The starting design was an antibody Fv set against a PilZ domain-containing protein from Planctomyces sp. SH-PL14. All structures here were computed, and the effect of each substitution was inferred from how a model judged the interface, with nothing measured.

Target sequence: MSLIPEPYPEGMLVLSRSVRESFVVDESIVFTVRRIGTIRATLVRTTADMPFGAEVEIHVDGLRDIGPGLRAVMFPSRPGRIRIGVVASPERHIRRLNPFERPVRPRPPSHDGTASP

Starting design: VH: QVQLVQSGAEVKETGESLNISCKVSGNSSSYFTVSWVRQMPGNGLEWMGRIIAVLNETNYRPSFQGHVTISADKSTSTAYLQWRSLKASDTAMYYCARPVIVYSKDRGKLERYSIWGQGTMVTVSS VL: EIVMTQSPLTLPVTPGAPASISCRSSQSLVDDDGDTLLDWYLQKPGQSPQLLIYLASNRASGVPDRFSGSGSGTDFTLKISRVEAEDVGVYYCMQSLQDLDFGQGTRLEIK

Modelled complex:
């Protein structure tokens, strides 16, 4: 909890990233920032069964599905950066990849590899 | 659907405080961003600032910084515009708005929506 | 802050005639995704502003096709192919690239 400076809505984690930076969910689903617009941004979602990734789009002022049990919204930031609010259940593990951390090959999706209803 | 419902007209004297409100009706989410827009009599629209309620973060046009306070109550989905001490030049119509809502219908096609409150007329006499 | 300059400020039009309103921005409104963050609003007498055109050229839901928007970069145009009495009001361009800024408004009048 030491890295959460202000109250967030229950279940949302806010991450600041630049283009080409990533965060990872459950050590298996990697999201890499590809493009940052003013009202939308593009992330590349990479998993073990999709190693080249698929683009997902997030928008200002609205949550969008980005993967199984994962929703995200963007918030304004300074030029060249994006703030991403990720909404997930508390048992999901979400962390930044460090700049000198080698990209981890995503593990196969476990219980989250199926489409939601 | 989602509506912005503003508090009623106000007649005040210089030096009085005022708090006007903007309720986001039809949505119980704490996810809302609301801008305040001033329209002085006979004049155009002027963005004053916004609040991103989930972050409790405000941004002001510099000319309004320190002269008004924008805030929100997430539990009631209500945004506020407040003055500590009104001036005659504060006489204006005040709108709350969500002018930058974005929706993607499919494959990179964006639609934009705009939702505006009905306005709150504030009259300040000296 | 981006300066938004409209012309003309007052536009008298004969019913059925075309109308054209210009908007210029002090800097490009194109973002890194290639979106042009310029919208057009109409404020009819006694009403709140309503969205007409978004992202330079897209009509908002319910807006008649006699309204069209064009332009990119710093120069934008709103056109009404045949002005009707219900089109009376003040037209504003608005940028949303950096916060929000409105143009001064163009008052459309039937002469």
């Amino acid at each position: 909890m030491s890295l959460i400076p202000e109250p967030y809505p229950e279940g949302m984690l806010v991450l600041s990233r630049s283009v080409r930076e990533s965060f990872v969910v459950d050590e298996s689903i990697v999201f890499t920032v590809r493009r940052i617009g003013t009202i939308r941004a593009t992330l590349v979602r990479t998993t073990a069964d999709m190693p080249f990734g698929a683009e997902v789009e997030i928008h200002v002022d609205g949550l969008r599905d980005i993967g199984p049990g994962l929703r995200a919204v963007m918030f304004p930031s300074r030029p060249g950066r994006i703030r991403i609010g990720v909404v997930a259940s508390p048992e999901r593990h979400i962390r930044r990849l460090n700049p000198f951390e080698r990209p981890v090959r995503p593990r196969p999706p476990s219980h989250d590899g199926t489409a939601s209803p | 659907q989602v509506q912005l419902v503003q508090s009623g007209a106000e007649v005040k004297e210089t030096g009085e405080s005022l708090n006007i409100s903007c309720k986001v009706s039809g949505n119980s989410s704490s996810y809302f961003t609301v801008s305040w827009v001033r329209q002085m009599p006979g004049n155009g629209l002027e963005w004053m600032g916004r609040i991103i309620a989930v972050l409790n973060e405000t941004n002001y046009r510099p000319s309004f910084q320190g002269h008004v306070t924008i805030s929100a109550d997430k539990s009631t989905s209500t945004a506020y515009l407040q003055w500590r001490s009104l001036k005659a030049s504060d006489t204006a119509m005040y709108y709350c708005a969500r002018p930058v809502i974005v929706y993607s219908k499919d494959r990179g096609k964006l639609e934009r929506y705009s939702i505006w409150g009905q306005g709150t007329m504030v009259t300040v006499s000296s | 802050e981006i300066v938004m300059t409209q012309s003309p400020l007052t536009l008298p039009v004969t019913p059925g005639a075309p109308a054209s309103i210009s908007c210029r921005s002090s800097q490009s409104l194109v973002d890194d995704d290639g979106d042009t963050l310029l919208d057009w609003y109409l404020q009819k007498p006694g009403q709140s502003p309503q969205l007409l055109i978004y992202l330079a050229s897209n009509r908002a839901s319910g807006v008649p096709d006699r309204f069209s928007g064009s332009g990119s970069g710093t120069d934008f145009t709103l056109k009404i192919s045949r002005v009707e009495a219900e089109d009376v009001g003040v037209y504003y361009c608005m940028q949303s690239l950096q916060d929000l800024d409105f143009g001064q408004g163009t008052r459309l009048e039937i002469k």

Residues are numbered sequentially along each chain, with no antibody numbering scheme. Binder residues carry VH or VL, and all others belong to the target.

VL sat over the target's G37–I39 loop and the strands on either side. In CDR-L1, VL D31 hydrogen-bonded to the backbone of T38, VL D33 formed salt bridges with R35 and R40, and VL D35 also paired with R40. VL L37 and VL L55 rested against I39.

From CDR-H3, VH V102 and VH L110 met I39 and H59, while VH R98 paired with D61. In CDR-H2, VH I52, VH V54 and VH L55 gathered around F75, and VH E57 formed a salt bridge with R83. VH Y31 lay against P9 and M12.

## Mutant 1: VH R50P

VH R50P made the design far less likely to bind, by the model. The arginine had only grazed P76, yet with proline the binder could no longer be placed reliably on the target. So small a contact hardly explains this. Proline lacks a backbone NH and may have distorted the strand leading into CDR-H2.

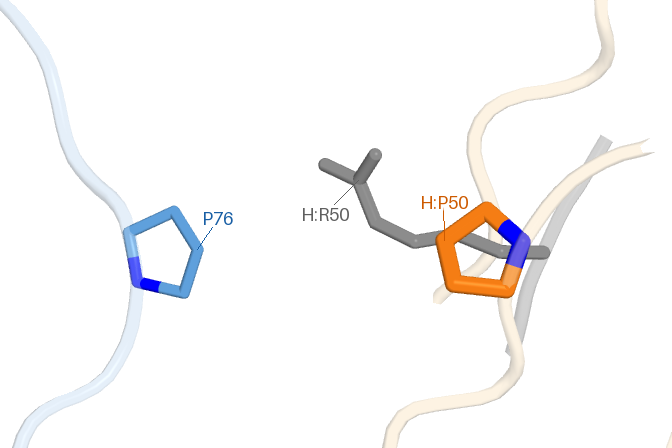
VH R50P beside target P76, with the old side chain in gray, the new one in orange and the target in blue. These views use one predicted model apiece and draw its polar contacts as dashes; a bond that most other predictions lack is treated as absent in the text.

## Mutant 2: VL D31P and VL L55S

With VL D31P and VL L55S, the design was a much poorer predicted binder. VL D31 had hydrogen-bonded to the T38 backbone, and VL L55 had covered part of I39. Proline cannot make that side-chain bond, and serine offers little nonpolar surface. Either loss could account for the model finding no convincing pose.

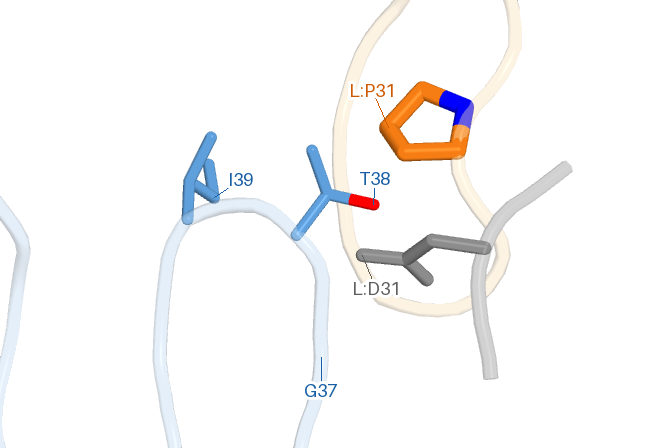
VL D31P with target G37, T38 and I39.

## Mutant 3: VH S104E and VH L110Y

Pairing VH S104E with VH L110Y was expected to hurt badly. The serine had sat at the fringe of the target's E57, H59 and R64, and the leucine had fitted against I39, R40 and H59. Both replacements were larger, so crowding is plausible, as is repulsion between the new glutamate and the target's E57. No dependable pose emerged to test either idea.

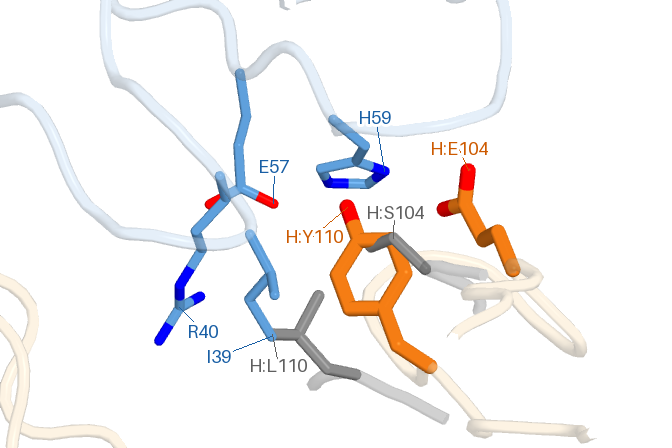
VH L110Y and VH S104E near target I39, R40, E57 and H59, with the mutant laid onto the earlier pose.

## Mutant 4: VH Y31V and VH L110S

The model rated a mutant carrying VH Y31V and VH L110S far less likely to bind. Valine probably could not span P9 and M12 as the tyrosine ring had, and serine would leave most of the leucine's space by I39 and H59 empty. The binder's placement became uncertain, and the two effects could not be separated.

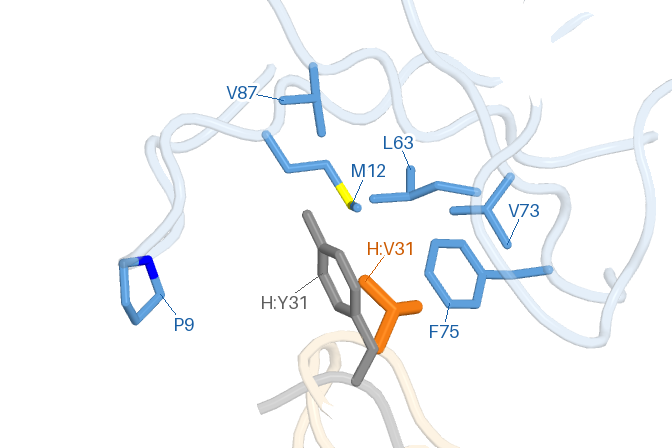
VH Y31V with target P9, M12, L63, V73, F75 and V87.

## Mutant 5: VH V54W and VL L55W

Two tryptophans, VH V54W and VL L55W, gave a far poorer predicted binder. The valine had touched F75 and the leucine I39. An indole is much bulkier than either, and one or both sites may have lacked room for it. The model settled on no trustworthy arrangement, and the starting design remained the parent sequence.

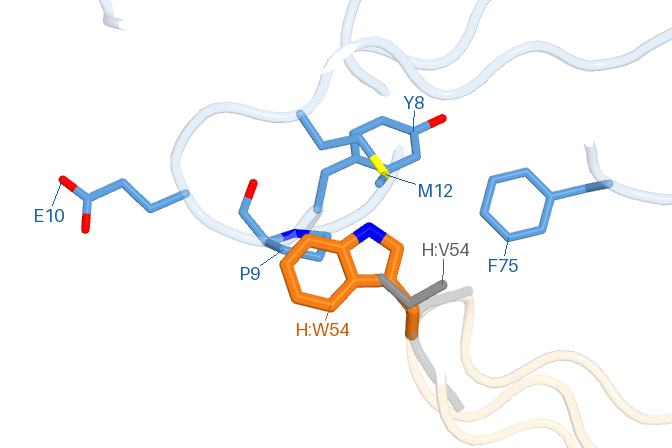
VH V54W near target Y8, P9, E10, M12 and F75, with the mutant laid onto the earlier pose.

## Mutant 6: VL D32L and VL D33F

Together, VL D32L and VL D33F were expected to help. VL D33 gave up its salt bridges with R35 and R40, but the phenylalanine spread across both arginines as well as I36, G37, A41 and T42. VL D32 had only brushed I36, whereas VL L32 made a backbone hydrogen bond to R35 in a shifted pose.

Arginine has a long carbon stem and a flat charged tip, both good partners for an aromatic ring. This patch may therefore have gained more from being covered than from having its charge matched. Both substitutions entered the parent sequence.

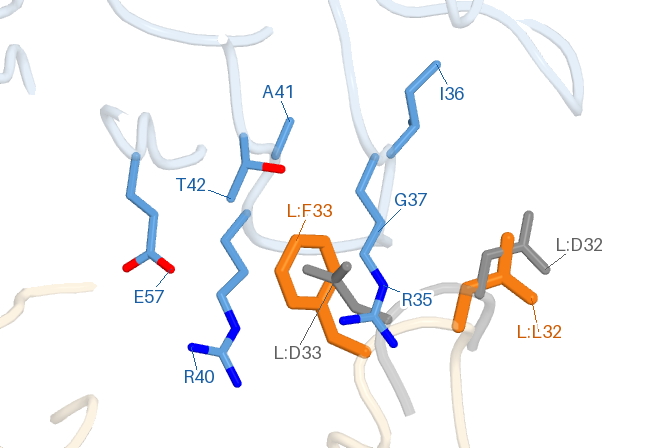
VL D33F and VL D32L with target R35, I36, G37, R40, A41, T42 and E57.

## Mutant 7: VH I101N and VL F33D

Combining VH I101N with the reversion VL F33D left the design much less likely to bind, by the model. The aspartate regained a salt bridge with R35, but the ring's broad contact disappeared, along with the backbone bond from VL L32. VH residue 101 stayed at the edge of D61 either way. The contacts pointed to the missing phenylalanine, although the asparagine could have contributed.

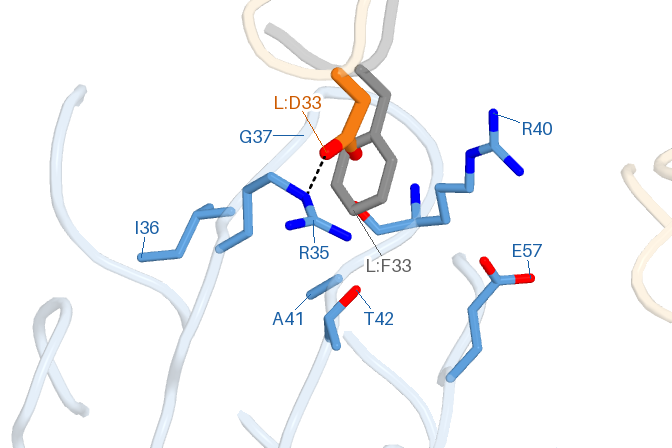
VL F33D with target R35, I36, G37, R40, A41, T42 and E57.

## Mutant 8: VH Y113N and VL L37F

VH Y113N with VL L37F was expected to hurt. The tyrosine's faint contact with M1 vanished, and the phenylalanine met T38 and I39 just as the leucine had. The pose moved, however, taking VH L110 off H59 and VL F33 off T42. The larger ring may have nudged the binder away without reaching anything new.

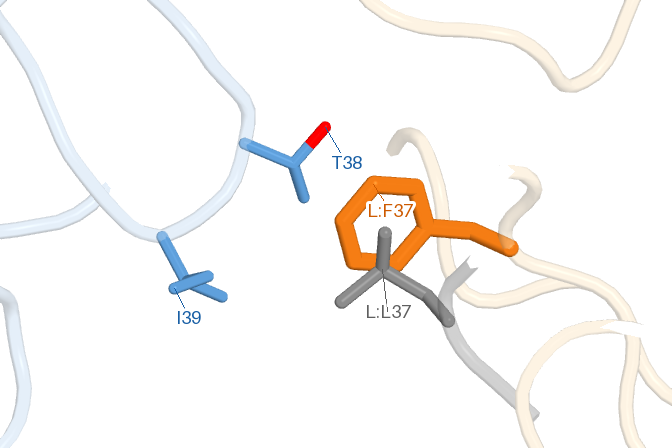
VL L37F against target T38 and I39.

## Mutant 9: VH I52L

VH I52L left predicted binding about where it was. Isoleucine had touched F75 and P76, and leucine kept only F75. This patch seemed tolerant of a differently branched hydrophobic side chain, but the parent sequence kept its isoleucine.

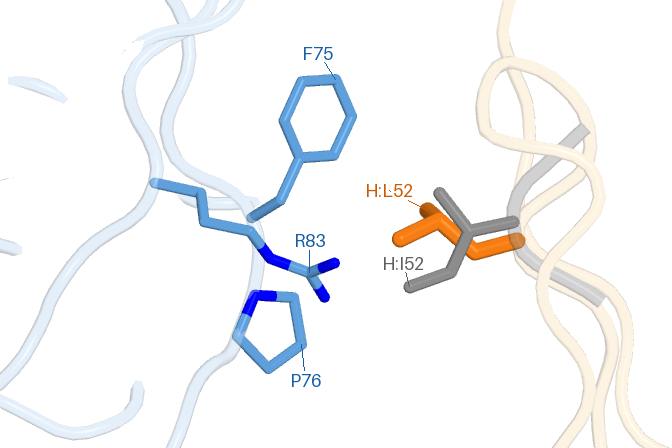
VH I52L near target F75, P76 and R83.

## Mutant 10: VH R98Y and VH Y113G

The model saw little difference after VH R98Y and VH Y113G. The salt bridge from VH R98 to D61 was lost, and the tyrosine found no lasting partner. VH residue 113 traded a marginal contact with M1 for one with L3. Elsewhere, VL D31 gained a hydrogen bond to T38 while VL L32 lost its bond to R35. The D61 salt bridge thus looked dispensable, and neither substitution was kept.

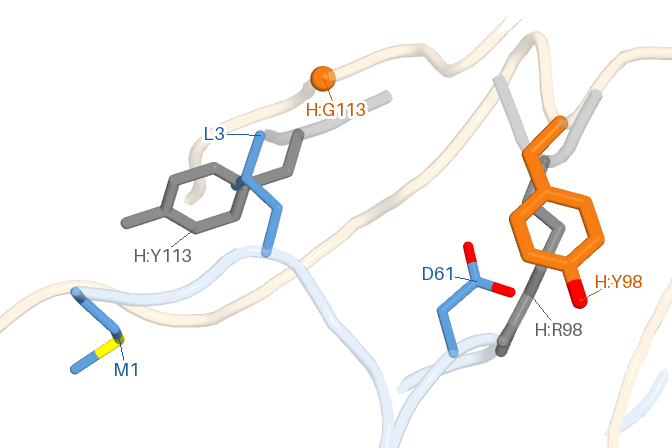
VH R98Y and VH Y113G near target M1, L3 and D61.

## Mutant 11: VH I101N and VH L110E

A mutant with VH I101N and VH L110E was about as likely to bind as the parent sequence, by the model. The asparagine again only skirted D61. The glutamate gave up the leucine's contacts with I39, R40 and H59 and formed a salt bridge with R64. As the pose shifted, VH Y31 moved from Y8 to L63, and VH R98 and VL D31 gained hydrogen bonds to the D61 backbone and T38, respectively.

The new polar contacts may have offset the lost packing. The tolerance of VH I101N here also cast more suspicion on VL F33D in mutant 7. The parent sequence was unchanged.

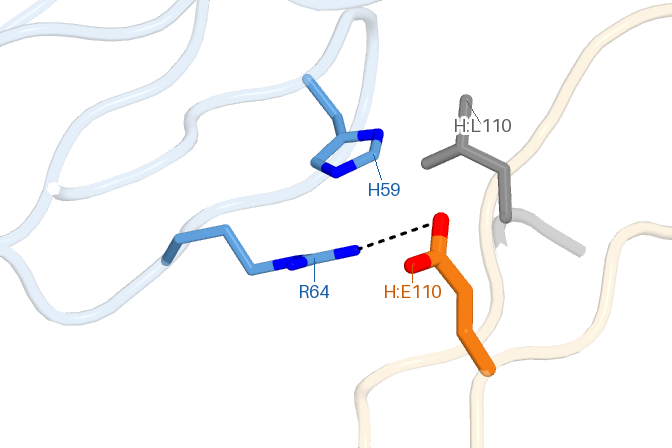
VH L110E near target H59 and R64, with the old binder laid onto the new pose.

## Mutant 12: VH D106E and VH R107K

The charge-preserving pair VH D106E and VH R107K produced a better predicted binder. Neither position held a steady contact with the target before or after, so direct interactions do not explain it. The pose did shift, bringing VH Y103 against R64 and giving VL D31 an added hydrogen bond to T38. An indirect effect on the shape of CDR-H3 is possible. Both substitutions were carried forward.

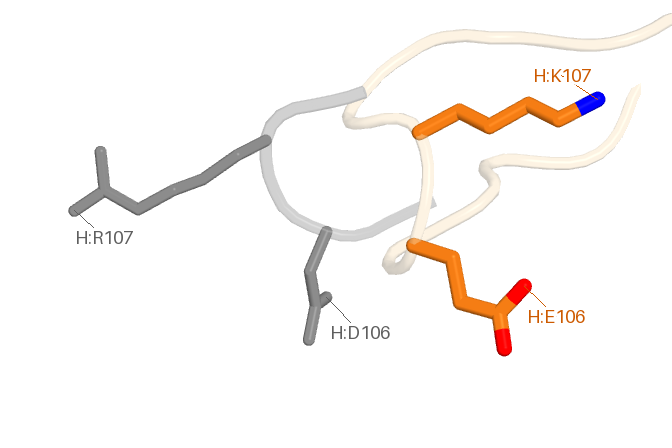
VH R107K and VH D106E, with the old binder laid onto the new pose and no target residue close enough to be drawn.

## Mutant 13: VH L55W and VL F33W

Introducing VH L55W and VL F33W made binding less likely, by the model. The VH tryptophan kept V14 and F75 and reached R83. The VL tryptophan lost I36 but touched the target's E57 and hydrogen-bonded to T42.

Their neighbors were rearranged too. VH I52 came away from F75 and P76, VH Y31 exchanged P9 for F75, and VH V102 picked up P5. The extra bulk may have cost more in overall fit than it gained locally.

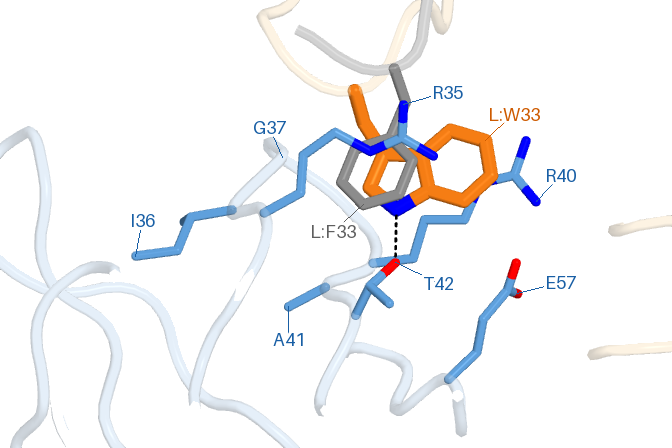
VL F33W with target R35, I36, G37, R40, A41, T42 and E57.

## Mutant 14: VH I52M and VL L97I

VH I52M and VL L97I were expected neither to help nor to hurt appreciably. Methionine held P76 but let go of F75, the reverse of leucine in mutant 9. In CDR-L3, the isoleucine only grazed T38, where VL L97 had made fuller contact. Both sites appeared to accept modest changes in hydrophobic shape, and the parent sequence stood.

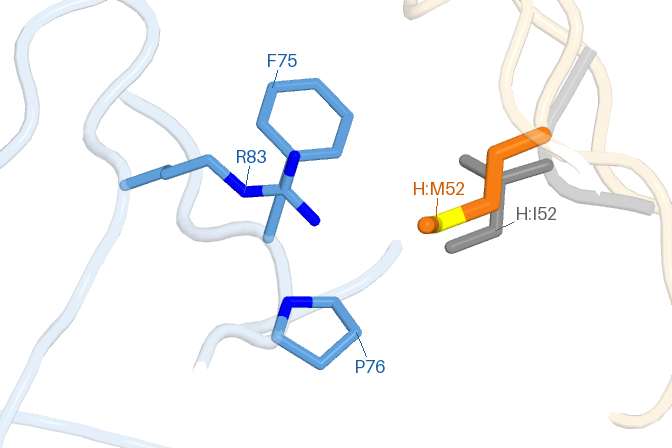
VH I52M near target F75, P76 and R83.

## Mutant 15: VH I101F

On its own, VH I101F made the design more likely to bind, by the model. In the parent sequence, the isoleucine by now lay against I39 and made a backbone hydrogen bond to D61. Phenylalanine preserved both and extended to V60, plausibly filling that nonpolar space more completely.

VH V2 also gained contact with I4, while VH L110 lost R40 and VL L37 lost I39. The substitution was kept.

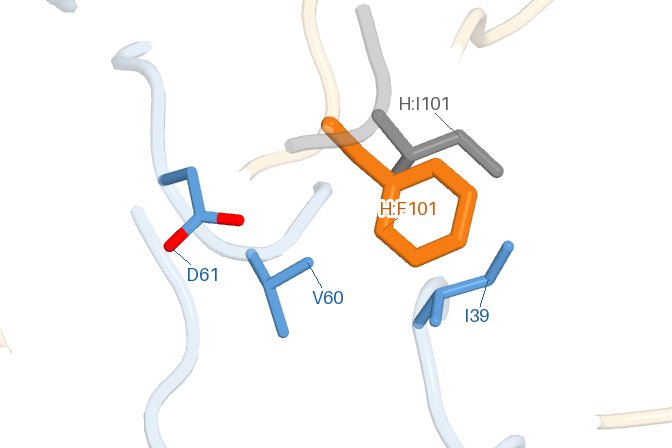
VH I101F with target I39, V60 and D61.

## The resulting design

Mutant 15 was the best design overall, carrying VL D32L, VL D33F, VH I101F, VH D106E and VH R107K. It was a far better predicted binder than the starting design, and the model was confident in its interface.

Final design: VH: QVQLVQSGAEVKETGESLNISCKVSGNSSSYFTVSWVRQMPGNGLEWMGRIIAVLNETNYRPSFQGHVTISADKSTSTAYLQWRSLKASDTAMYYCARPVFVYSKEKGKLERYSIWGQGTMVTVSS VL: EIVMTQSPLTLPVTPGAPASISCRSSQSLVDLFGDTLLDWYLQKPGQSPQLLIYLASNRASGVPDRFSGSGSGTDFTLKISRVEAEDVGVYYCMQSLQDLDFGQGTRLEIK

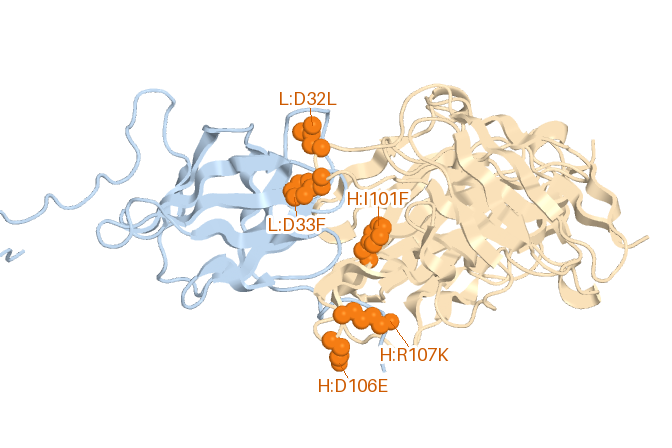
The final complex, with the target in pale blue, the binder in pale orange and the side chains that differ from the start as orange spheres.

## What this target wants from a binder

The predictions favored broad coverage of the target from R35 to T42. That meant phenylalanine at VL 33, which arrived with leucine at VL 32, and aspartates at VL 31 and VL 35 to engage T38 and R40. Leucines at VL 37 and VL 55 flanked the T38–I39 loop.

In CDR-H3, the clearest preference was phenylalanine at VH 101, against I39 and V60. VH Y103 covered H59 and R64, and VH 110 could apparently use either leucine for packing or glutamate to reach R64. Glutamate and lysine at VH 106 and VH 107 were favored as a pair, without steady contacts of their own. Around F75, the predictions supported medium-sized hydrophobic residues at VH 52, VH 54 and VH 55, with VH Y31 beside P9 and VH E57 paired with R83.

The predictions argued against proline at VH 50. Mutants that put tryptophan into existing contacts, or shrank the leucines beside I39 to serine, also fared poorly, though always with two substitutions at once. Salt bridges were not automatically worth keeping: on the R35 and R40 patch, the model preferred the designs with a phenylalanine ring to those with a matching charge.